# Fitting a nanobody to the strands and loops of a cupin domain

A surface that mixes greasy and charged groups poses a double problem: a binder must cover the hydrocarbon while giving partners to the polar groups it takes out of water. The site on this target, a cupin type-2 domain-containing protein from unclassified Candidatus Rokubacteria, was such a surface. All structures and binding outcomes described here are computational predictions, and none was measured.

Target sequence: MKWQVGQVLKSIEHRGGRVSLHFRHRDLEVMVVEVEGGSSLVDPSLWGRSSWHLVLQGQAAFHLGNTRWELLPEESVTVDSSTPYTIVNLSPERLRLLSIVRGGSPEVEGR

Starting nanobody (VHH): QVQLVESGGGLVRTGGSLRLSCAASGSLFGDHYLKWYRQAPGLQREWIATILQDGKTYYASSVEGRFTGSRENEETVYLYLNNLEPEDTAVYYCEVFFPFTAESYWGQGTQVTVSS

In silico complex, binder last:
């Protein structure tokens, strides 16, 4: 099955950013996370699930508990389901992440 | 819990320079970001600089090369505005963002006016 550019299952606007769901199968979700230049994204609905985030564009700081990691394009981070996190865009351009999220799923409700 | 006070604004001629300061009157313990924004009349607030706790700085493209941020200490940062132009006229704000609690605190702003 082919998915065209700009096709999303749903999109959620947040202060300073946007989370777009591109693909869902069982407990696996594939998202694009966008954060405006200099802004931060706080989305508690992403917490409580394991995730992996790859920087497609921009420069990010991920705050995972007491740990801070700066990520450049093509760099990635894994977040455990038990760890709350905040994403800060350190760059002037829009930050774009490919995010894969699984487990702990209220998406079971979607049936 | 945290109060921020900006100062150093004023009236300057085109090509002039100013130093803005942002001073916290509360505790800034833990990870935090000090950021500068500006807002011209009738426009949205625009991010212009981020100053990390270690002094590393990031800038919006509109001001890079003309504006320089620096950290004096844990509670005070500066923004040096150089080669000012009339379009730099705005109220300049600082914000502190605490990523652990996801909380922001804002100052009341300081006016910068650049005359032709």
């Amino acid at each position: 099955m082919k998915w065209q550019v700009g096709q999303v299952l749903k999109s959620i606007e947040h202060r300073g950013g946007r989370v777009s769901l591109h693909f869902r199968h069982r407990d696996l979700e594939v998202m694009v996370v966008e954060v405006e230049g200099g802004s931060s994204l706080v989305d508690p609905s992403l917490w409580g699930r394991s995730s992996w985030h790859l920087v497609l564009q921009g420069q990010a700081a991920f705050h995972l508990g007491n740990t801070r990691w700066e990520l450049l394009p093509e760099e990635s981070v894994t977040v455990d389901s038990s760890t709350p996190y905040t994403i800060v865009n350190l760059s002037p351009e829009r930050l774009r992440l490919l995010s894969i999220v699984r487990g702990g799923s209220p998406e079971v409700e979607g049936r | 819990q945290v109060q921020l006070v900006e100062s150093g604004g004023g009236l300057v001629r085109t090509g002039g320079s100013l130093r803005l300061s942002c001073a916290a009157s509360g505790s800034l313990f833990g990870d935090h970001y000090l950021k500068w924004y500006r807002q011209a009349p009738g426009l949205q607030r625009e991010w212009i600089a981020t100053i990390l706790q270690d002094g590393k700085t990031y800038y919006a493209s509109s001001v890079e090369g003309r504006f320089t941020g620096s950290r004096e200490n844990e509670e005070t940062v500066y923004l040096y505005l150089n080669n000012l132009e009339p379009e730099d006229t705005a109220v300049y704000y600082c914000e502190v963002f605490f990523p652990f609690t996801a909380e922001s605190y804002w100052g009341q702003g300081t006016q910068v006016t650049v005359s032709s």

Numbering is sequential along each chain and follows no antibody scheme. The target's strands presented H63, R68 and E70 alongside T86 and V88, while its loops supplied G37, G38, S40, V42 and L90 to P92. The binder met them with all three CDR loops and framework residue W47. Each variant was compared with the reference, the best design up to that point, and every mutation was in the binder.

## D31F and F100N

D31 in CDR1 only grazed target H63, and F100 in CDR3 only grazed target G65. With D31F and F100N together, the modelled interaction got stronger, and this variant became the reference.

F31 lay against target H63 and R68, while N100 made only light contact with H63, G65 and N66. An aromatic ring suits the flat faces of histidine and arginine, but the gain could not be assigned to either mutation alone.

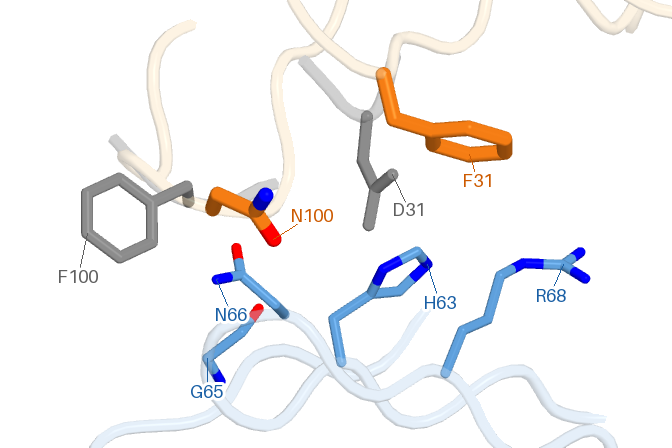
D31F and F100N with target H63, G65, N66 and R68, showing old side chains in gray, new ones in orange and target residues in blue. Throughout, dashed lines are the polar contacts of just the one model drawn; a bond that most other predictions lack is treated as absent in the text.

## Y33F

Y33 in CDR1 hydrogen-bonded to target H63 and R68 and rested against H63, V88 and L90. Y33F, which removed only the hydroxyl, was predicted to diminish binding.

F33 touched target A61, R68 and V88, with both hydrogen bonds gone. Binder F31 reached target N66, and binder D54 formed a salt bridge with R68 but also neared the negative E70. The hydroxyl probably helped to position the ring.

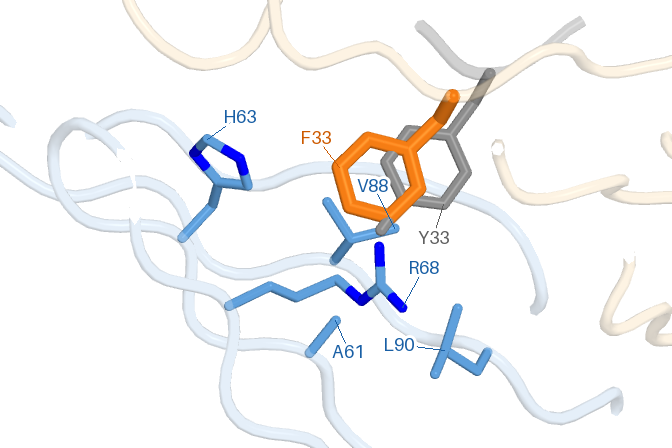
Y33F with target A61, H63, R68, V88 and L90.

## Y33W

Y33W put a larger ring in place of the tyrosine bonded to target H63 and R68. It came out far behind in the prediction. No reliable binding geometry emerged, perhaps because indole was too bulky and could not reproduce the hydroxyl's bonds.

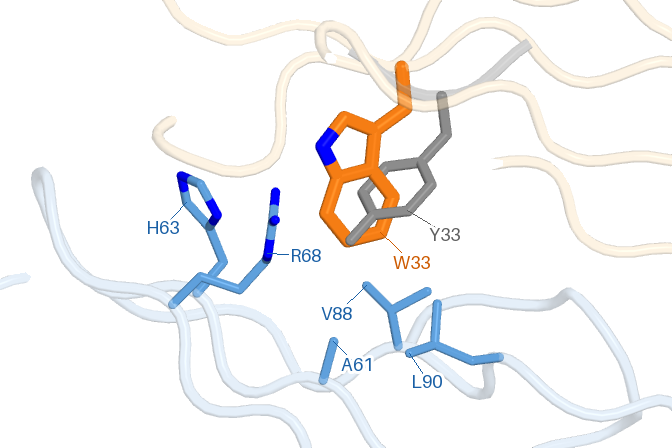
Y33W with target A61, H63, R68, V88 and L90.

## K56R

K56 in CDR2 had paired with target E70 in the starting complex but had no stable partner in the reference. K56R was expected to enhance affinity and was carried forward.

R56 formed a salt bridge with target E70, despite lying near the positive R68. Arginine's longer reach and broad charged group plausibly engaged the carboxylate well enough to outweigh that repulsion and a lost contact between binder W47 and target S91.

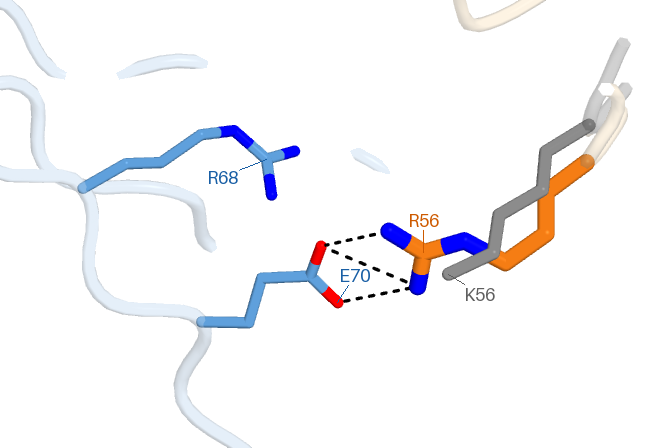
K56R with target R68 and E70.

## Y33N and Y59I

Y33N put a small amide where the ring had met target H63, V88 and L90, and Y59I changed a CDR2 residue that brushed target P92. The variant was much less likely to bind, by the model, and could not be placed with confidence. Y33 had more contacts to lose, making it the likelier cause.

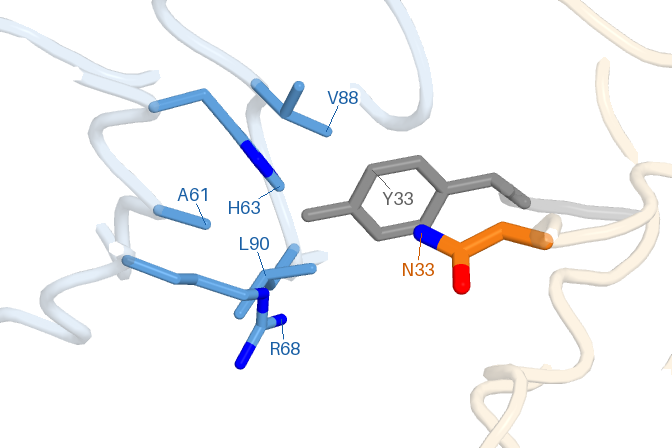
Y33N laid onto the earlier design's pose, with target A61, H63, R68, V88 and L90.

## R56S and P99R

R56S shortened the partner of target E70. P99R replaced a CDR3 proline that sat against target H63 and T86 and bonded to T86 through its backbone. The modelled interaction got much weaker.

The complex had no well-defined arrangement. Losing the salt bridge, loosening CDR3 or crowding the proline's place could each have contributed.

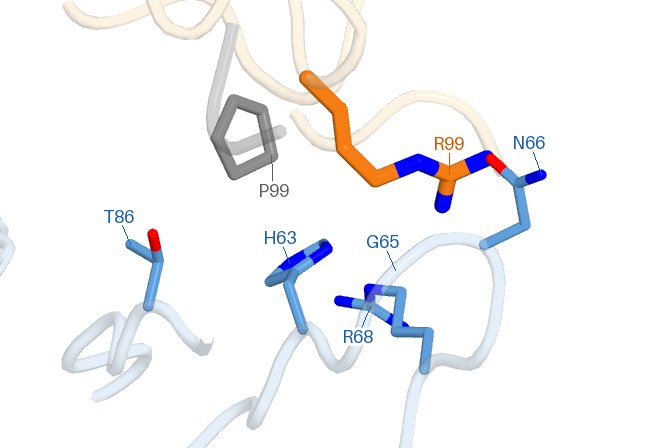
P99R laid onto the earlier design's pose, with target H63, G65, N66, R68 and T86.

## F31H

F31H exchanged the ring lying against target H63 and R68 for a smaller, polar one. Predicted binding was essentially unchanged, and the reference kept F31.

H31 preserved both contacts and also touched target N66, hydrogen-bonding to its backbone. Binder N100 gained a bond to N66, while binder K35 lost one to target S40. Either flat ring seemed to serve, and the new bonds may have done little more than replace bonds to water.

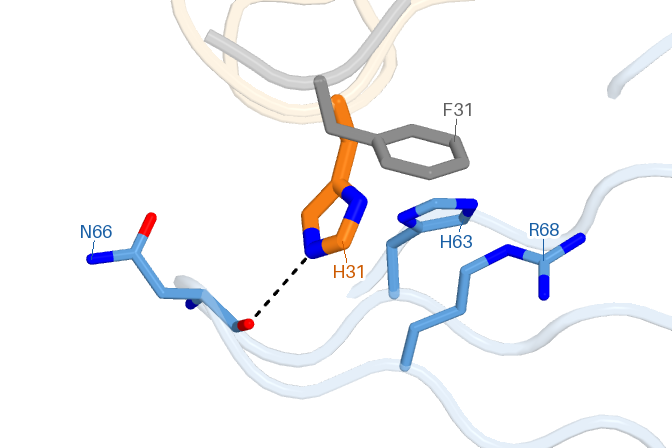
F31H with target H63, N66 and R68.

## Y33F and Y59R

Y33F removed the hydroxyl bonded to target H63 and R68, while Y59R put a charge where tyrosine had skimmed target P92. The pair was expected to reduce affinity sharply, and its placement was uncertain. Y33F alone had cost less in an earlier reference, so R59 may have added to the damage.

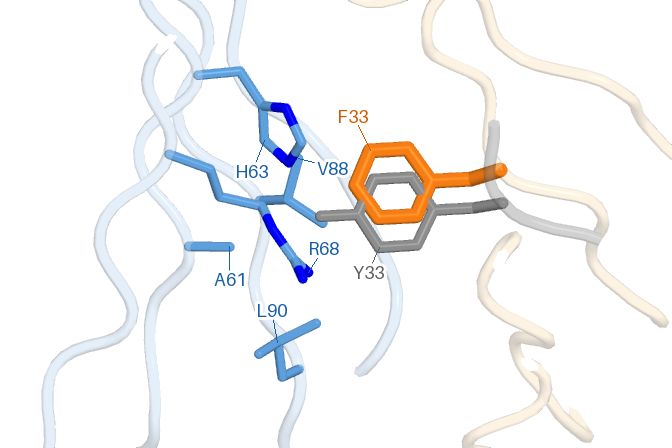
Y33F with target A61, H63, R68, V88 and L90.

## Y33S and Y58H

Y33S cut back the side chain that reached target H63 and R68, and Y58H altered a CDR2 ring resting on target L90. This variant fell far behind in the prediction, with no dependable pose. Serine's hydroxyl was probably too close to the backbone to stand in for tyrosine's, though Y58H could also have mattered.

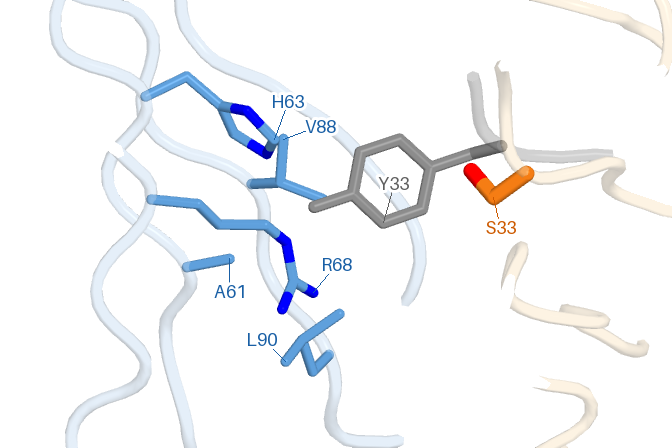
Y33S laid onto the earlier design's pose, with target A61, H63, R68, V88 and L90.

## R56L and F97Y

R56L removed the charge paired with target E70, and F97Y added a hydroxyl to a CDR3 ring lying on target S40 and T86. Together they were predicted to diminish binding greatly.

L56 found no lasting partner, whereas Y97 still touched S40 and T86. The salt bridge was the visible loss, but a cost from the new hydroxyl could not be excluded.

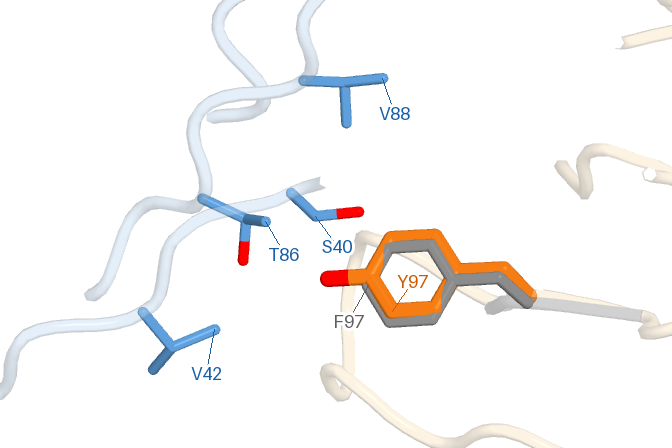
F97Y with target S40, V42, T86 and V88.

## K35S

K35 in CDR1 hydrogen-bonded to target S40 and the backbone of G38. With K35S, the modelled interaction got far weaker and no clear binding mode remained. Serine was presumably too short to reach that loop.

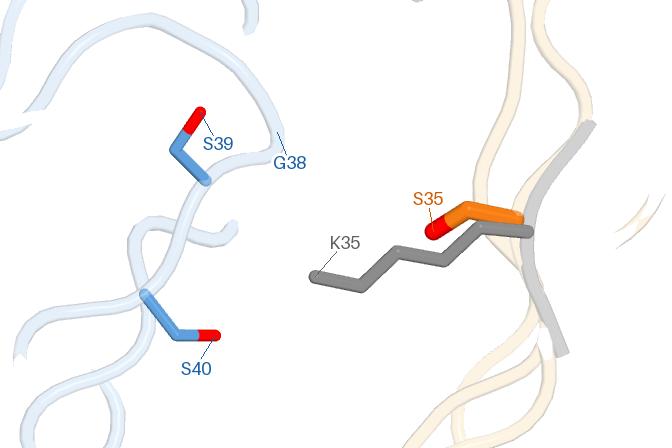
K35S laid onto the earlier design's pose, with target G38, S39 and S40.

## F31L

F31L replaced the ring against target H63 and R68 with a branched hydrocarbon. The variant was less likely to bind, by the model.

L31 kept the contact with H63 but lost R68. Since histidine had matched phenylalanine, a flat face appeared to matter more here than hydrophobicity.

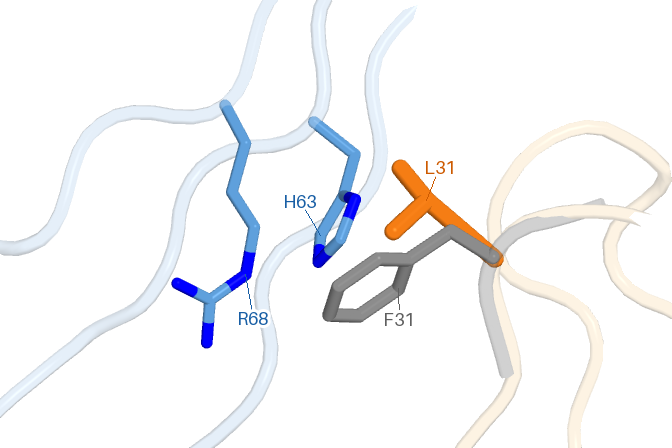
F31L with target H63 and R68.

## F97Y

F97Y, now on its own, changed the ring that covered target S40 and T86. It was expected to reduce affinity severely, and the binder had no trustworthy placement.

This mutation could therefore have accounted for the loss seen alongside R56L, leaving leucine's share unknown. The hydroxyl may have lacked room or a partner, although the double variant's contacts had revealed no such problem.

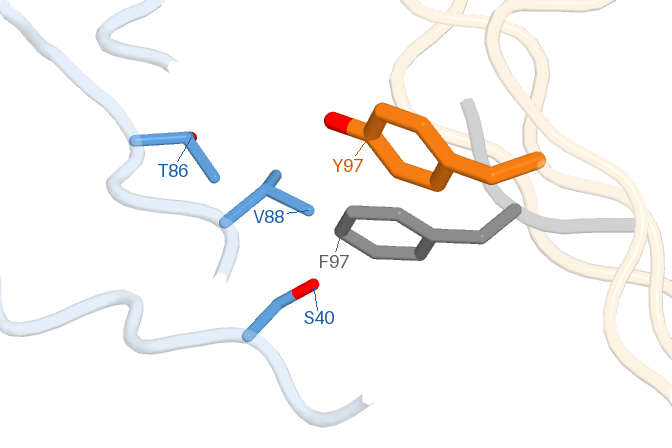
F97Y laid onto the earlier design's pose, with target S40, T86 and V88.

## F97N

F97N put a small polar group where the ring met target S40 and T86. It came out far behind in the prediction, without a settled geometry. Taken with F97Y, this suggested that both the size and the nonpolar edge of phenylalanine mattered.

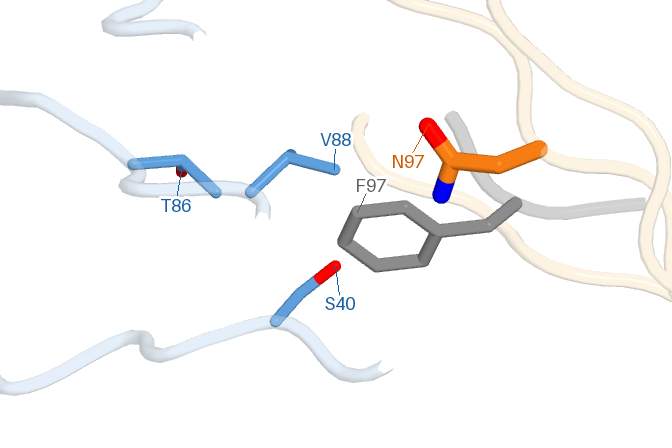
F97N laid onto the earlier design's pose, with target S40, T86 and V88.

## Y33W in the R56 background

Y33W again replaced the partner of target H63 and R68, this time in a reference carrying R56. The modelled interaction got much weaker and the pose was unresolved. The salt bridge evidently could not make up for tryptophan's presumed poor fit.

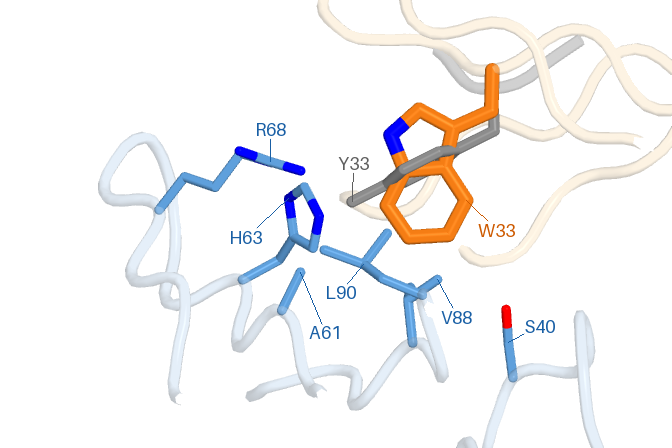
Y33W laid onto the earlier design's pose, with target S40, A61, H63, R68, V88 and L90.

## Y33N

Y33N alone removed the tyrosine spanning target H63, R68, V88 and L90. By the model, the variant was far less likely to bind, and no convincing complex formed. Y59I was thus unnecessary for a large loss. Asparagine can hydrogen-bond, but probably lacked the ring's reach and surface.

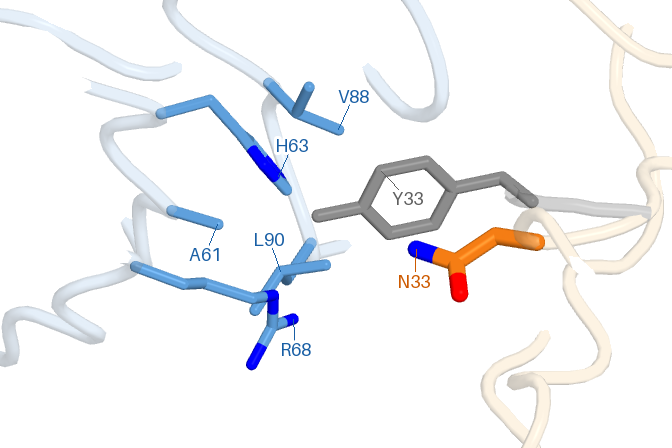
Y33N laid onto the earlier design's pose, with target A61, H63, R68, V88 and L90.

## L52Q

L52 in CDR2 made only glancing contact with target R68. L52Q was predicted to boost binding and joined the reference.

Q52 hydrogen-bonded to R68, likely supplying an acceptor that leucine could not offer. Binder Y58 also gained contact with target S91 and a bond to the backbone of N89, while binder K35 lost its bond to S40, so the benefit may not have been purely local.

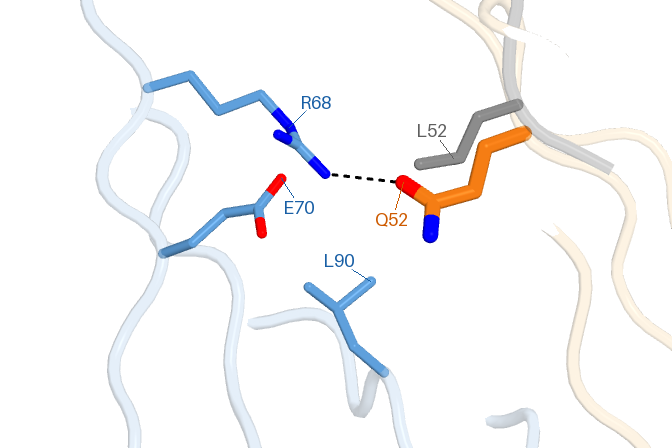
L52Q with target R68, E70 and L90.

## T57A

T57 in CDR2 had no persistent contact with the target. T57A came out about level in the prediction and was not retained. A57 had no partner either, consistent with a side chain that played little part in recognition.

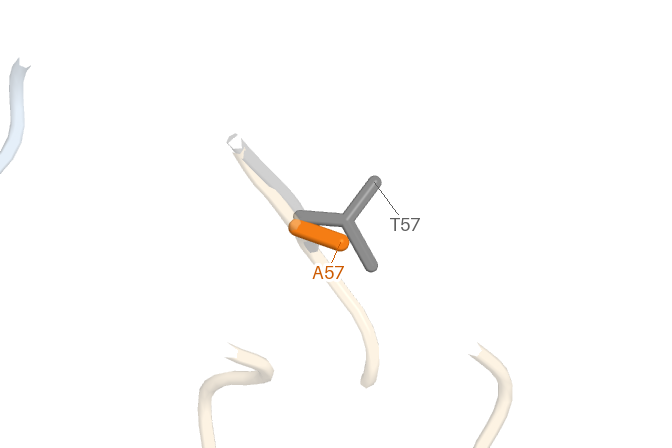
T57A, with no target residue close enough to be drawn.

## The resulting design

The best design carried D31F, L52Q, K56R and F100N. It came out far ahead of the start in the prediction, with a confidently modelled interface.

Final sequence: QVQLVESGGGLVRTGGSLRLSCAASGSLFGFHYLKWYRQAPGLQREWIATIQQDGRTYYASSVEGRFTGSRENEETVYLYLNNLEPEDTAVYYCEVFFPNTAESYWGQGTQVTVSS

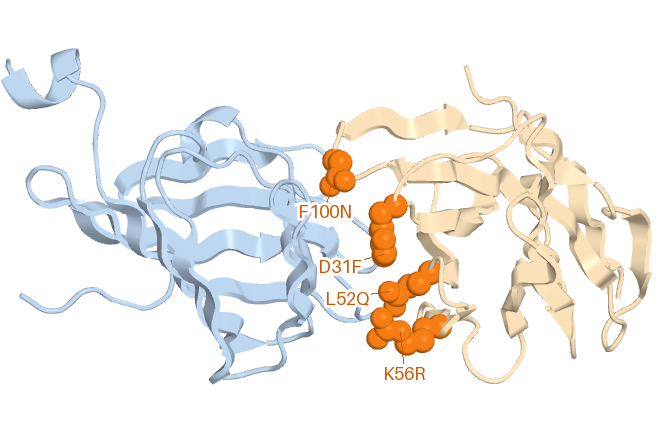
The whole final complex, with the target in pale blue, the binder in pale orange and side chains that differ from the start as orange spheres.

## What this target wants from a binder

The predictions favored tyrosine at binder position 33, bonding to target H63 and R68 while covering V88 and L90. They also favored lysine at 35 to reach the target's G38 backbone, and phenylalanine at 97 over S40 and T86. Binder W47, Y58, P99 and A102 completed the interface, although none was mutated alone.

Around this core, the predictions favored a flat ring at 31 against target H63 and R68, glutamine at 52 as a hydrogen-bond partner for R68, and arginine at 56 to pair with E70. They disfavored shrinking or enlarging Y33 or removing its hydroxyl, shortening K35, making F97 polar, and trading the ring at 31 for leucine. Even a single hydroxyl, removed at 33 or added at 97, was enough to reduce predicted affinity.